Shaping a minibinder for neuronal cell adhesion molecule

A phenylalanine on a beta strand, close to an arginine in the neighbouring loop, marks the binding site on this fibronectin type-III domain of human neuronal cell adhesion molecule. All structures and outcomes here come from prediction, not measurement, and real binding may differ.

Target sequence: QAVNPRISNLTAAAAETYANISWEYEGPEHVNFYVEYGVAGSKEEWRKEIVNGSRSFFGLKGLMPGTAYKVRVGAVGDSGFVSSEDVFETGPA

Starting binder, 90 residues: DESRSERYNEIIRKIDKGLNKIASGNTDDEEIIRKLVKDVFRFNDLPDDDDDDDDDDDDRRLERRLNRLIRRFLRLIRRLRRRYRLRRRQ

The binder lays its second and third helices against that phenylalanine, Phe57, and the surrounding strands. Each mutant carries edits to the binder and is compared with the template, the best design so far.

Problem: Is N44D/N67E/R81D predicted to improve on the template?

Solution: No, it is a step backward. In the template, Asn44 rests against the target's Phe58 and Gly59, while Asn67 and Arg81 hydrogen-bond to target backbone. Acidic replacements cannot donate such bonds, a possible cause, but the mutant's placement is too uncertain to read contacts from.

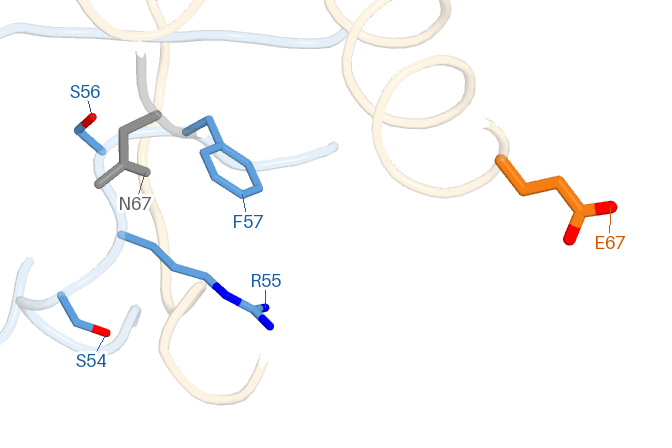
N67E, overlaid on the earlier pose, near the target's Ser54 to Phe57, with the old side chain gray, the new one orange and target residues blue. Only one of the repeated predictions is pictured each time, with dashes for its possible hydrogen bonds; only those that persist from model to model count as bonds in the text.

Problem: True or false: E2L/V37L is expected to favor binding.

Solution: True, by a wide margin, and it becomes the template. Position 2, in a loop, has no steady contact either way. In the second helix, Val37 touched the target's Ala13 and Tyr18; Leu37 touches Ala13 and Asn20, keeping the backbone hydrogen bond to Asn20. The longer side chain probably fits these strands better, though neither edit is tested alone.

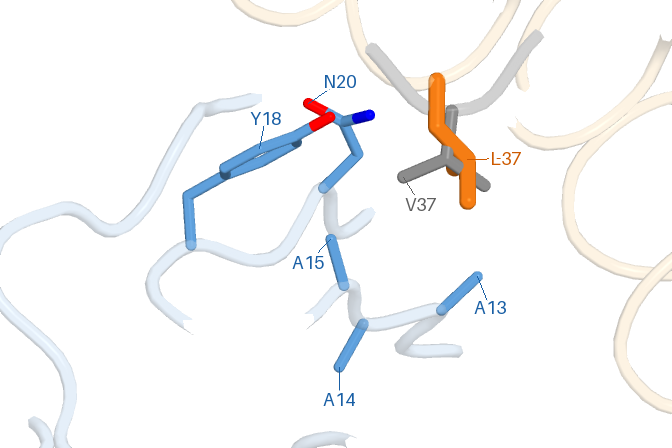
V37L near the target's Ala13, Tyr18 and Asn20.

Problem: Classify S24A/D45Q/D52G as predicted to enhance affinity, reduce it or be neutral.

Solution: Affinity-enhancing, so these edits carry forward. Gln45 gives up Asp45's salt bridge with the target's Lys61 and only grazes that area. Positions 24 and 52 make no lasting contact, and the binder's Asn44 shifts its hydrogen bond from the target's Arg55 to the Gly59 backbone. The contacts do not explain the gain.

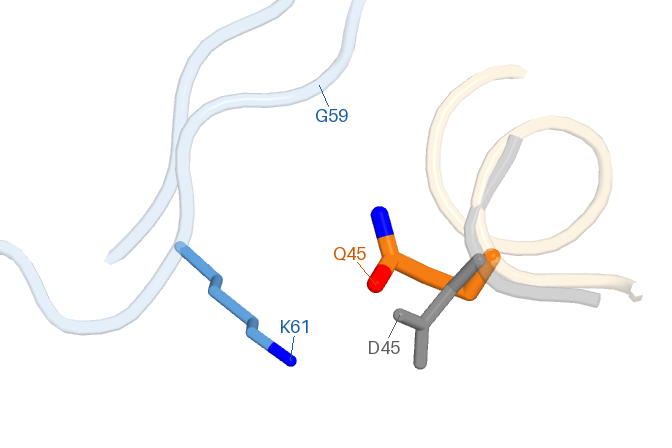
D45Q near the target's Gly59 and Lys61.

Problem: How does D55M/E63M fare in the prediction?

Solution: About equally, so the template stays. In the third helix, Met63 loses Glu63's hydrogen bond to the target's Ser54 and salt bridge with Arg55, but lies against both and reaches Phe57. The binder's Met55 merely brushes Ser54, while its Asp51 now pairs with Arg55. Gains and losses may cancel.

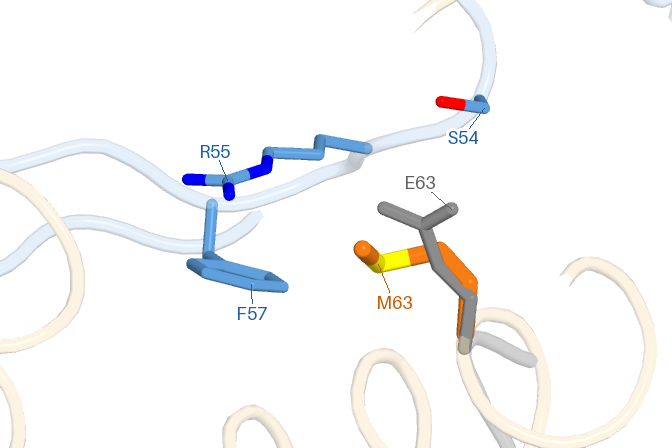
E63M near the target's Ser54, Arg55 and Phe57.

Problem: Is L37G/F43V a predicted improvement?

Solution: No, a large step backward. Gly37 keeps the backbone hydrogen bond to the target's Asn20 but has no side chain to cover Ala13 or Asn20, and glycine tends to loosen helices. Val43 still meets Phe57, with less surface than Phe43 offered. Both edits remove hydrophobic bulk, the likely cost.

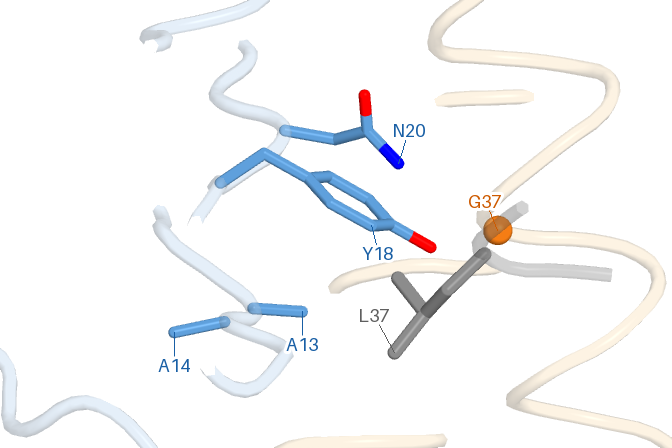
L37G near the target's Ala13, Tyr18 and Asn20.

Problem: True or false: Y8K/E63K/R71E would favor binding in the model.

Solution: False; it is predicted to disfavor binding strongly. Lys8 loses Tyr8's hydrogen bond to the target's Arg55, and Lys63 loses Glu63's salt bridge to it. Glu71 puts a negative charge beside the target's Glu24, previously Arg71's partner. Repulsion from both target charges is a plausible cause.

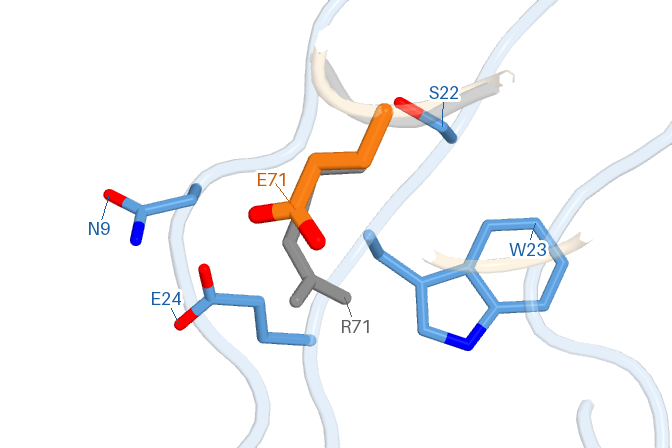
R71E near the target's Ser22, Trp23 and Glu24.

Problem: Is the predicted effect of P47L/E63M/I77V on affinity enhancing, reducing or neutral?

Solution: Enhancing, and this is the new template. Pro47 had no steady contact, whereas Leu47 and Met63 both settle against the target's Arg55 and Phe57. Val77 touches Ala13 as Ile77 did, and the binder's Asn44 gains hydrogen bonds to Asn20 and Arg55. Since E63M appeared earlier in a neutral mutant, Leu47 is the likelier contributor, perhaps by covering the ring and freeing the second helix of a proline.

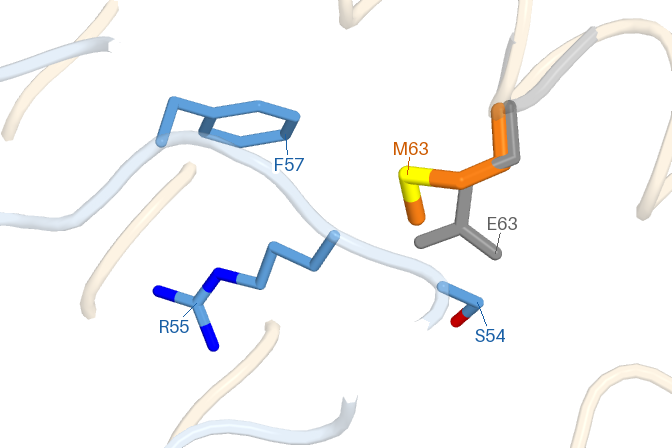
E63M beside the target's Ser54, Arg55 and Phe57.

Problem: How is F41Y/L47Y/I70F expected to fare?

Solution: It fares worse. Tyr41 keeps Phe41's contacts with the target's Tyr18 and Lys61 but loses Gly59 and the backbone bond to Asn20. Tyr47 touches Arg55 without reaching Phe57, which Phe70 meets as Ile70 did. The binder's Asn44 also loses hydrogen bonds, suggesting that the added bulk disturbs the fit.

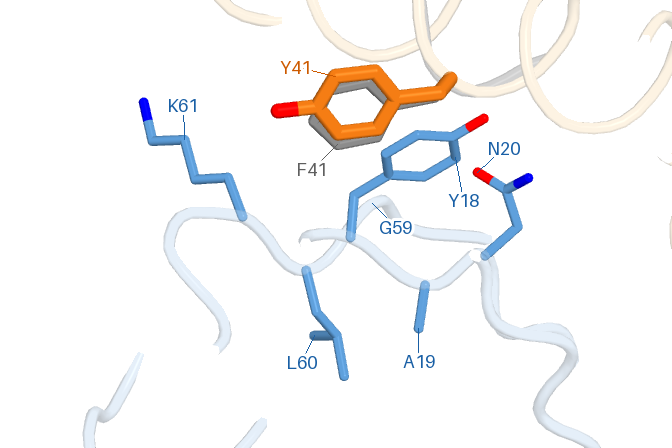
F41Y near the target's Tyr18, Asn20, Gly59 and Lys61.

Problem: Does the model see L37H/L74K as an improvement?

Solution: No, it falls far behind. His37 adds hydrogen bonds to the target's Ala13 backbone and Tyr18, but the binder's Lys38 and Phe41 lose their backbone bonds. Lys74 abandons Leu74's patch on Asn20, Ile21 and Ser22 for Asn9 and Thr11. New polar contacts apparently cannot replace the leucines' nonpolar cover.

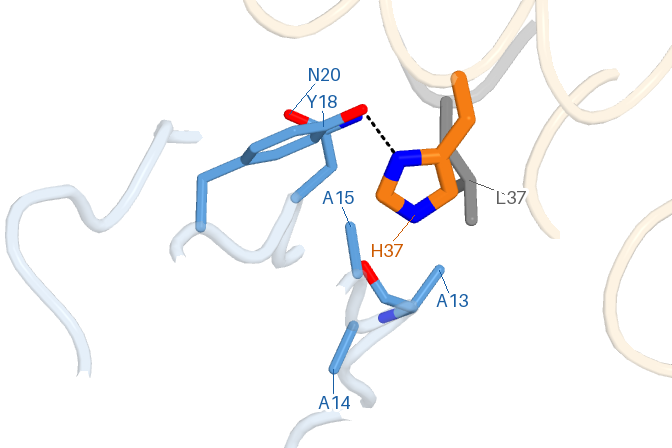
L37H near the target's Ala13, Ala14, Ala15 and Tyr18.

Problem: True or false: F43L/N44Y is predicted to favor binding.

Solution: False; the prediction disfavors it. Leu43 loses Phe43's hold on the target's Phe57. Tyr44 still lies along Phe57 to Gly59, but without Asn44's hydrogen bonds to Asn20, Arg55 and the Phe58 backbone. Either loss could matter.

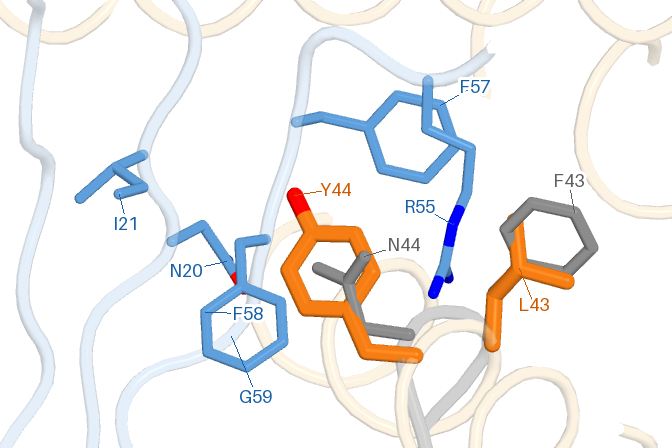
N44Y and F43L near the target's Asn20, Arg55 and Phe57 to Gly59.

Problem: Classify F41Y/N44S/R71H by its expected effect on affinity.

Solution: Neutral, so it is not kept. Tyr41 preserves Phe41's contacts this time. Ser44 loses Asn44's hydrogen bonds and only skims the target. His71 goes beyond Arg71's contact with the target's Glu24, hydrogen-bonding to it and to Ser22, which may offset that loss.

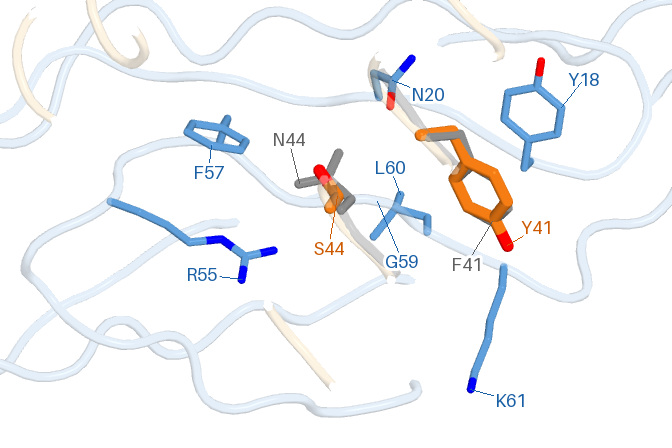
F41Y and N44S near the target's Tyr18, Asn20, Arg55, Phe57 and Gly59.

Problem: How does N44W/L47D/R71Q compare with the template in the model?

Solution: It fares worse. Trp44 lies along the target's Phe57 to Gly59 without Asn44's hydrogen bonds. Asp47 leaves Phe57 and pairs with Arg55, but the binder's Asp48 loses that same salt bridge, so little seems gained. Gln71's new bonds to Ser22 and the Asn9 backbone apparently fail to compensate.

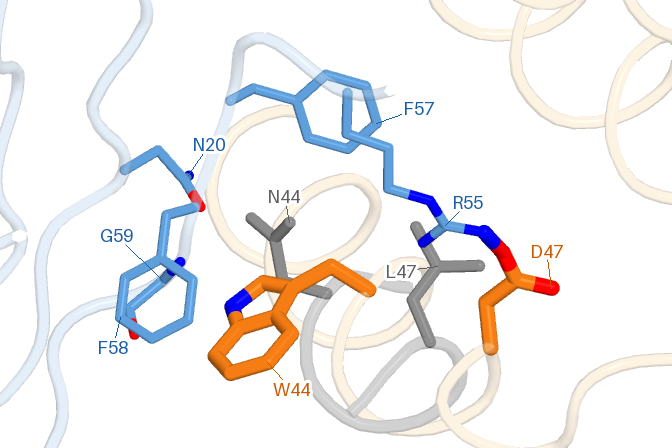
N44W and L47D near the target's Arg55 and Phe57 to Gly59.

Problem: Is F41L/L47F/R78H predicted to be an advance?

Solution: No, it is a setback. Leu41 loses Phe41's contact with the target's Lys61 and its backbone bond to Asn20. His78 moves from Thr11 to Ala12. Phe47, like tyrosine earlier, touches Arg55 but misses Phe57, suggesting that a ring fits poorly here.

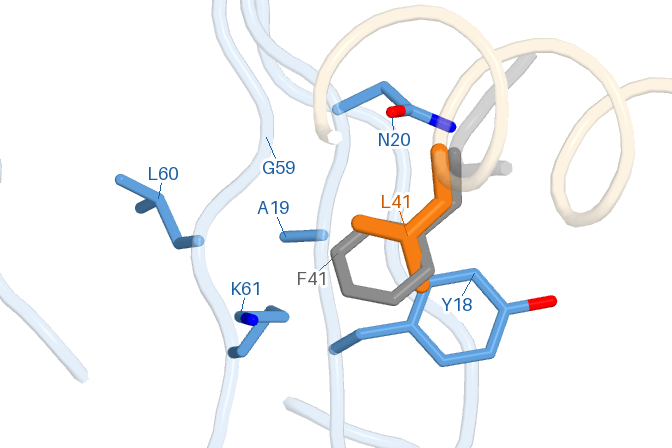
F41L near the target's Tyr18, Asn20, Gly59 and Lys61.

Problem: True or false: L47I/R78A should favor binding, according to the prediction.

Solution: False; predicted binding is about unchanged, and the template stands. Ile47 covers the target's Arg55 and Phe57 as Leu47 does, while Ala78 retains only a trace of Arg78's contact with Thr11. Similar aliphatic shapes seem interchangeable at 47, and the arginine looks dispensable.

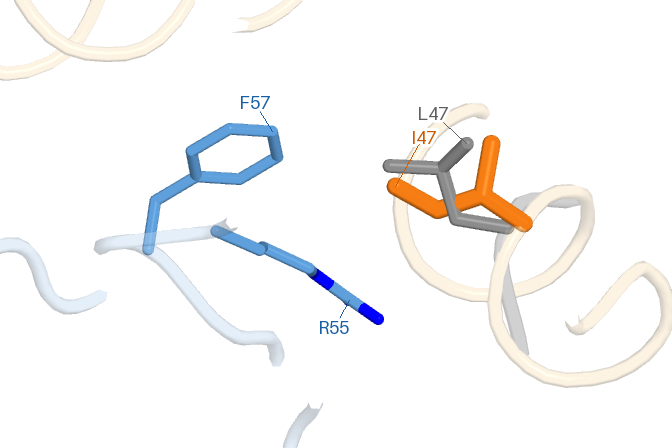
L47I near the target's Arg55 and Phe57.

Problem: Would F43V/M63Y/L74H be classed as enhancing, reducing or neutral for predicted affinity?

Solution: Reducing. Val43 scarcely reaches the target's Phe57, and Tyr63 trades that ring for Ser54. His74 keeps Leu74's partners and spreads onto Thr11 to Ala13, but the binder's Val77 and Arg81 lose their contacts. Thinner cover of Phe57 is one likely cause.

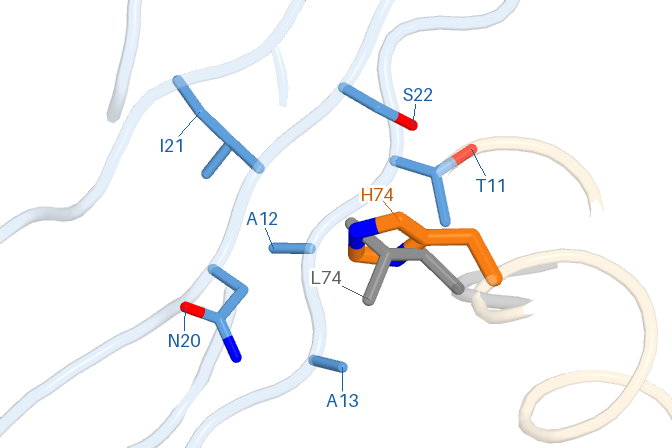
L74H near the target's Thr11 to Ala13 and Asn20 to Ser22.

Problem: How is M63F/I70R/R75S predicted to fare?

Solution: Much worse, and the binder shifts position. Phe63 loses Met63's hold on the target's Arg55 and Phe57, and Ser75 loses Arg75's salt bridge with Glu24. Arg70 hydrogen-bonds to Ser56 and the Trp23 backbone, but brings a charge beside Phe57, where isoleucine probably suits better.

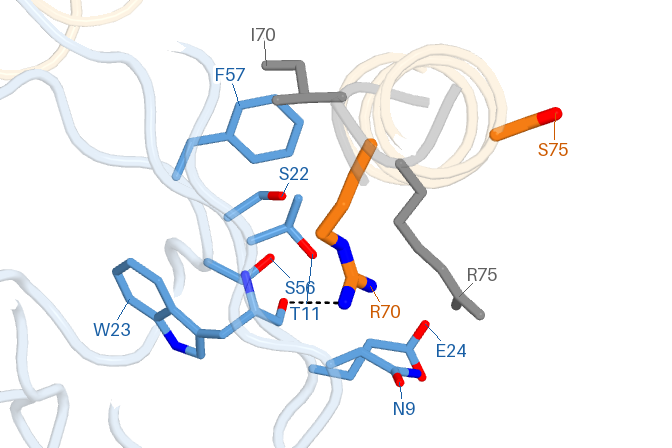
I70R and R75S near the target's Trp23, Glu24, Ser56 and Phe57.

Problem: Is F41V/R78M expected to improve on the template?

Solution: No, it loses ground. Val41 keeps the target's Tyr18 and Lys61 but loses Gly59 and the backbone bond to Asn20, while Met78 touches Ala13 instead of Thr11. Because alanine at 78 seemed tolerated, the missing ring at 41 is the likelier cause.

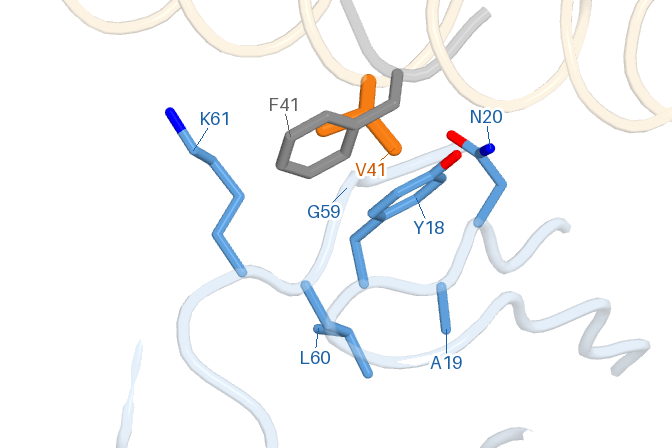
F41V near the target's Tyr18, Asn20, Gly59 and Lys61.

The best design carries E2L/S24A/V37L/D45Q/P47L/D52G/E63M/I77V. It has a confidently modelled interface and is predicted to bind far better than the start.

Final sequence: DLSRSERYNEIIRKIDKGLNKIAAGNTDDEEIIRKLLKDVFRFNQLLDDDDGDDDDDDDRRLMRRLNRLIRRFLRLVRRLRRRYRLRRRQ

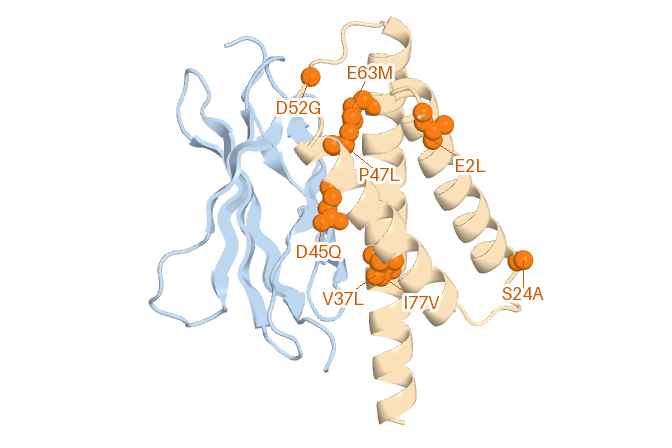
The final complex, with the target pale blue, the binder pale orange and side chains that differ from the start as orange spheres.

What does this target want from a binder? As far as combined edits can show, the predictions favor nonpolar cover for the target's Phe57, from the binder's Phe43, Leu47 or Ile47, Met63, Leu66 and Ile70. They favor leucines at 37 and 74 over the target's Ala13 and Asn20 to Ser22, and an aromatic ring at 41 spanning Tyr18, Gly59 and Lys61.

Around these, the favored design hydrogen-bonds to the target through Asn44, Asn67 and Arg81, with Asp48 opposite Arg55 and Arg75 opposite Glu24. Position 78 looks permissive, and 71 may accept histidine. The predictions argue against like charges facing Arg55 or Glu24, rings at 44, 47 or 63, smaller side chains at 37, 41 or 43, and polar replacements at 37, 70 or 74.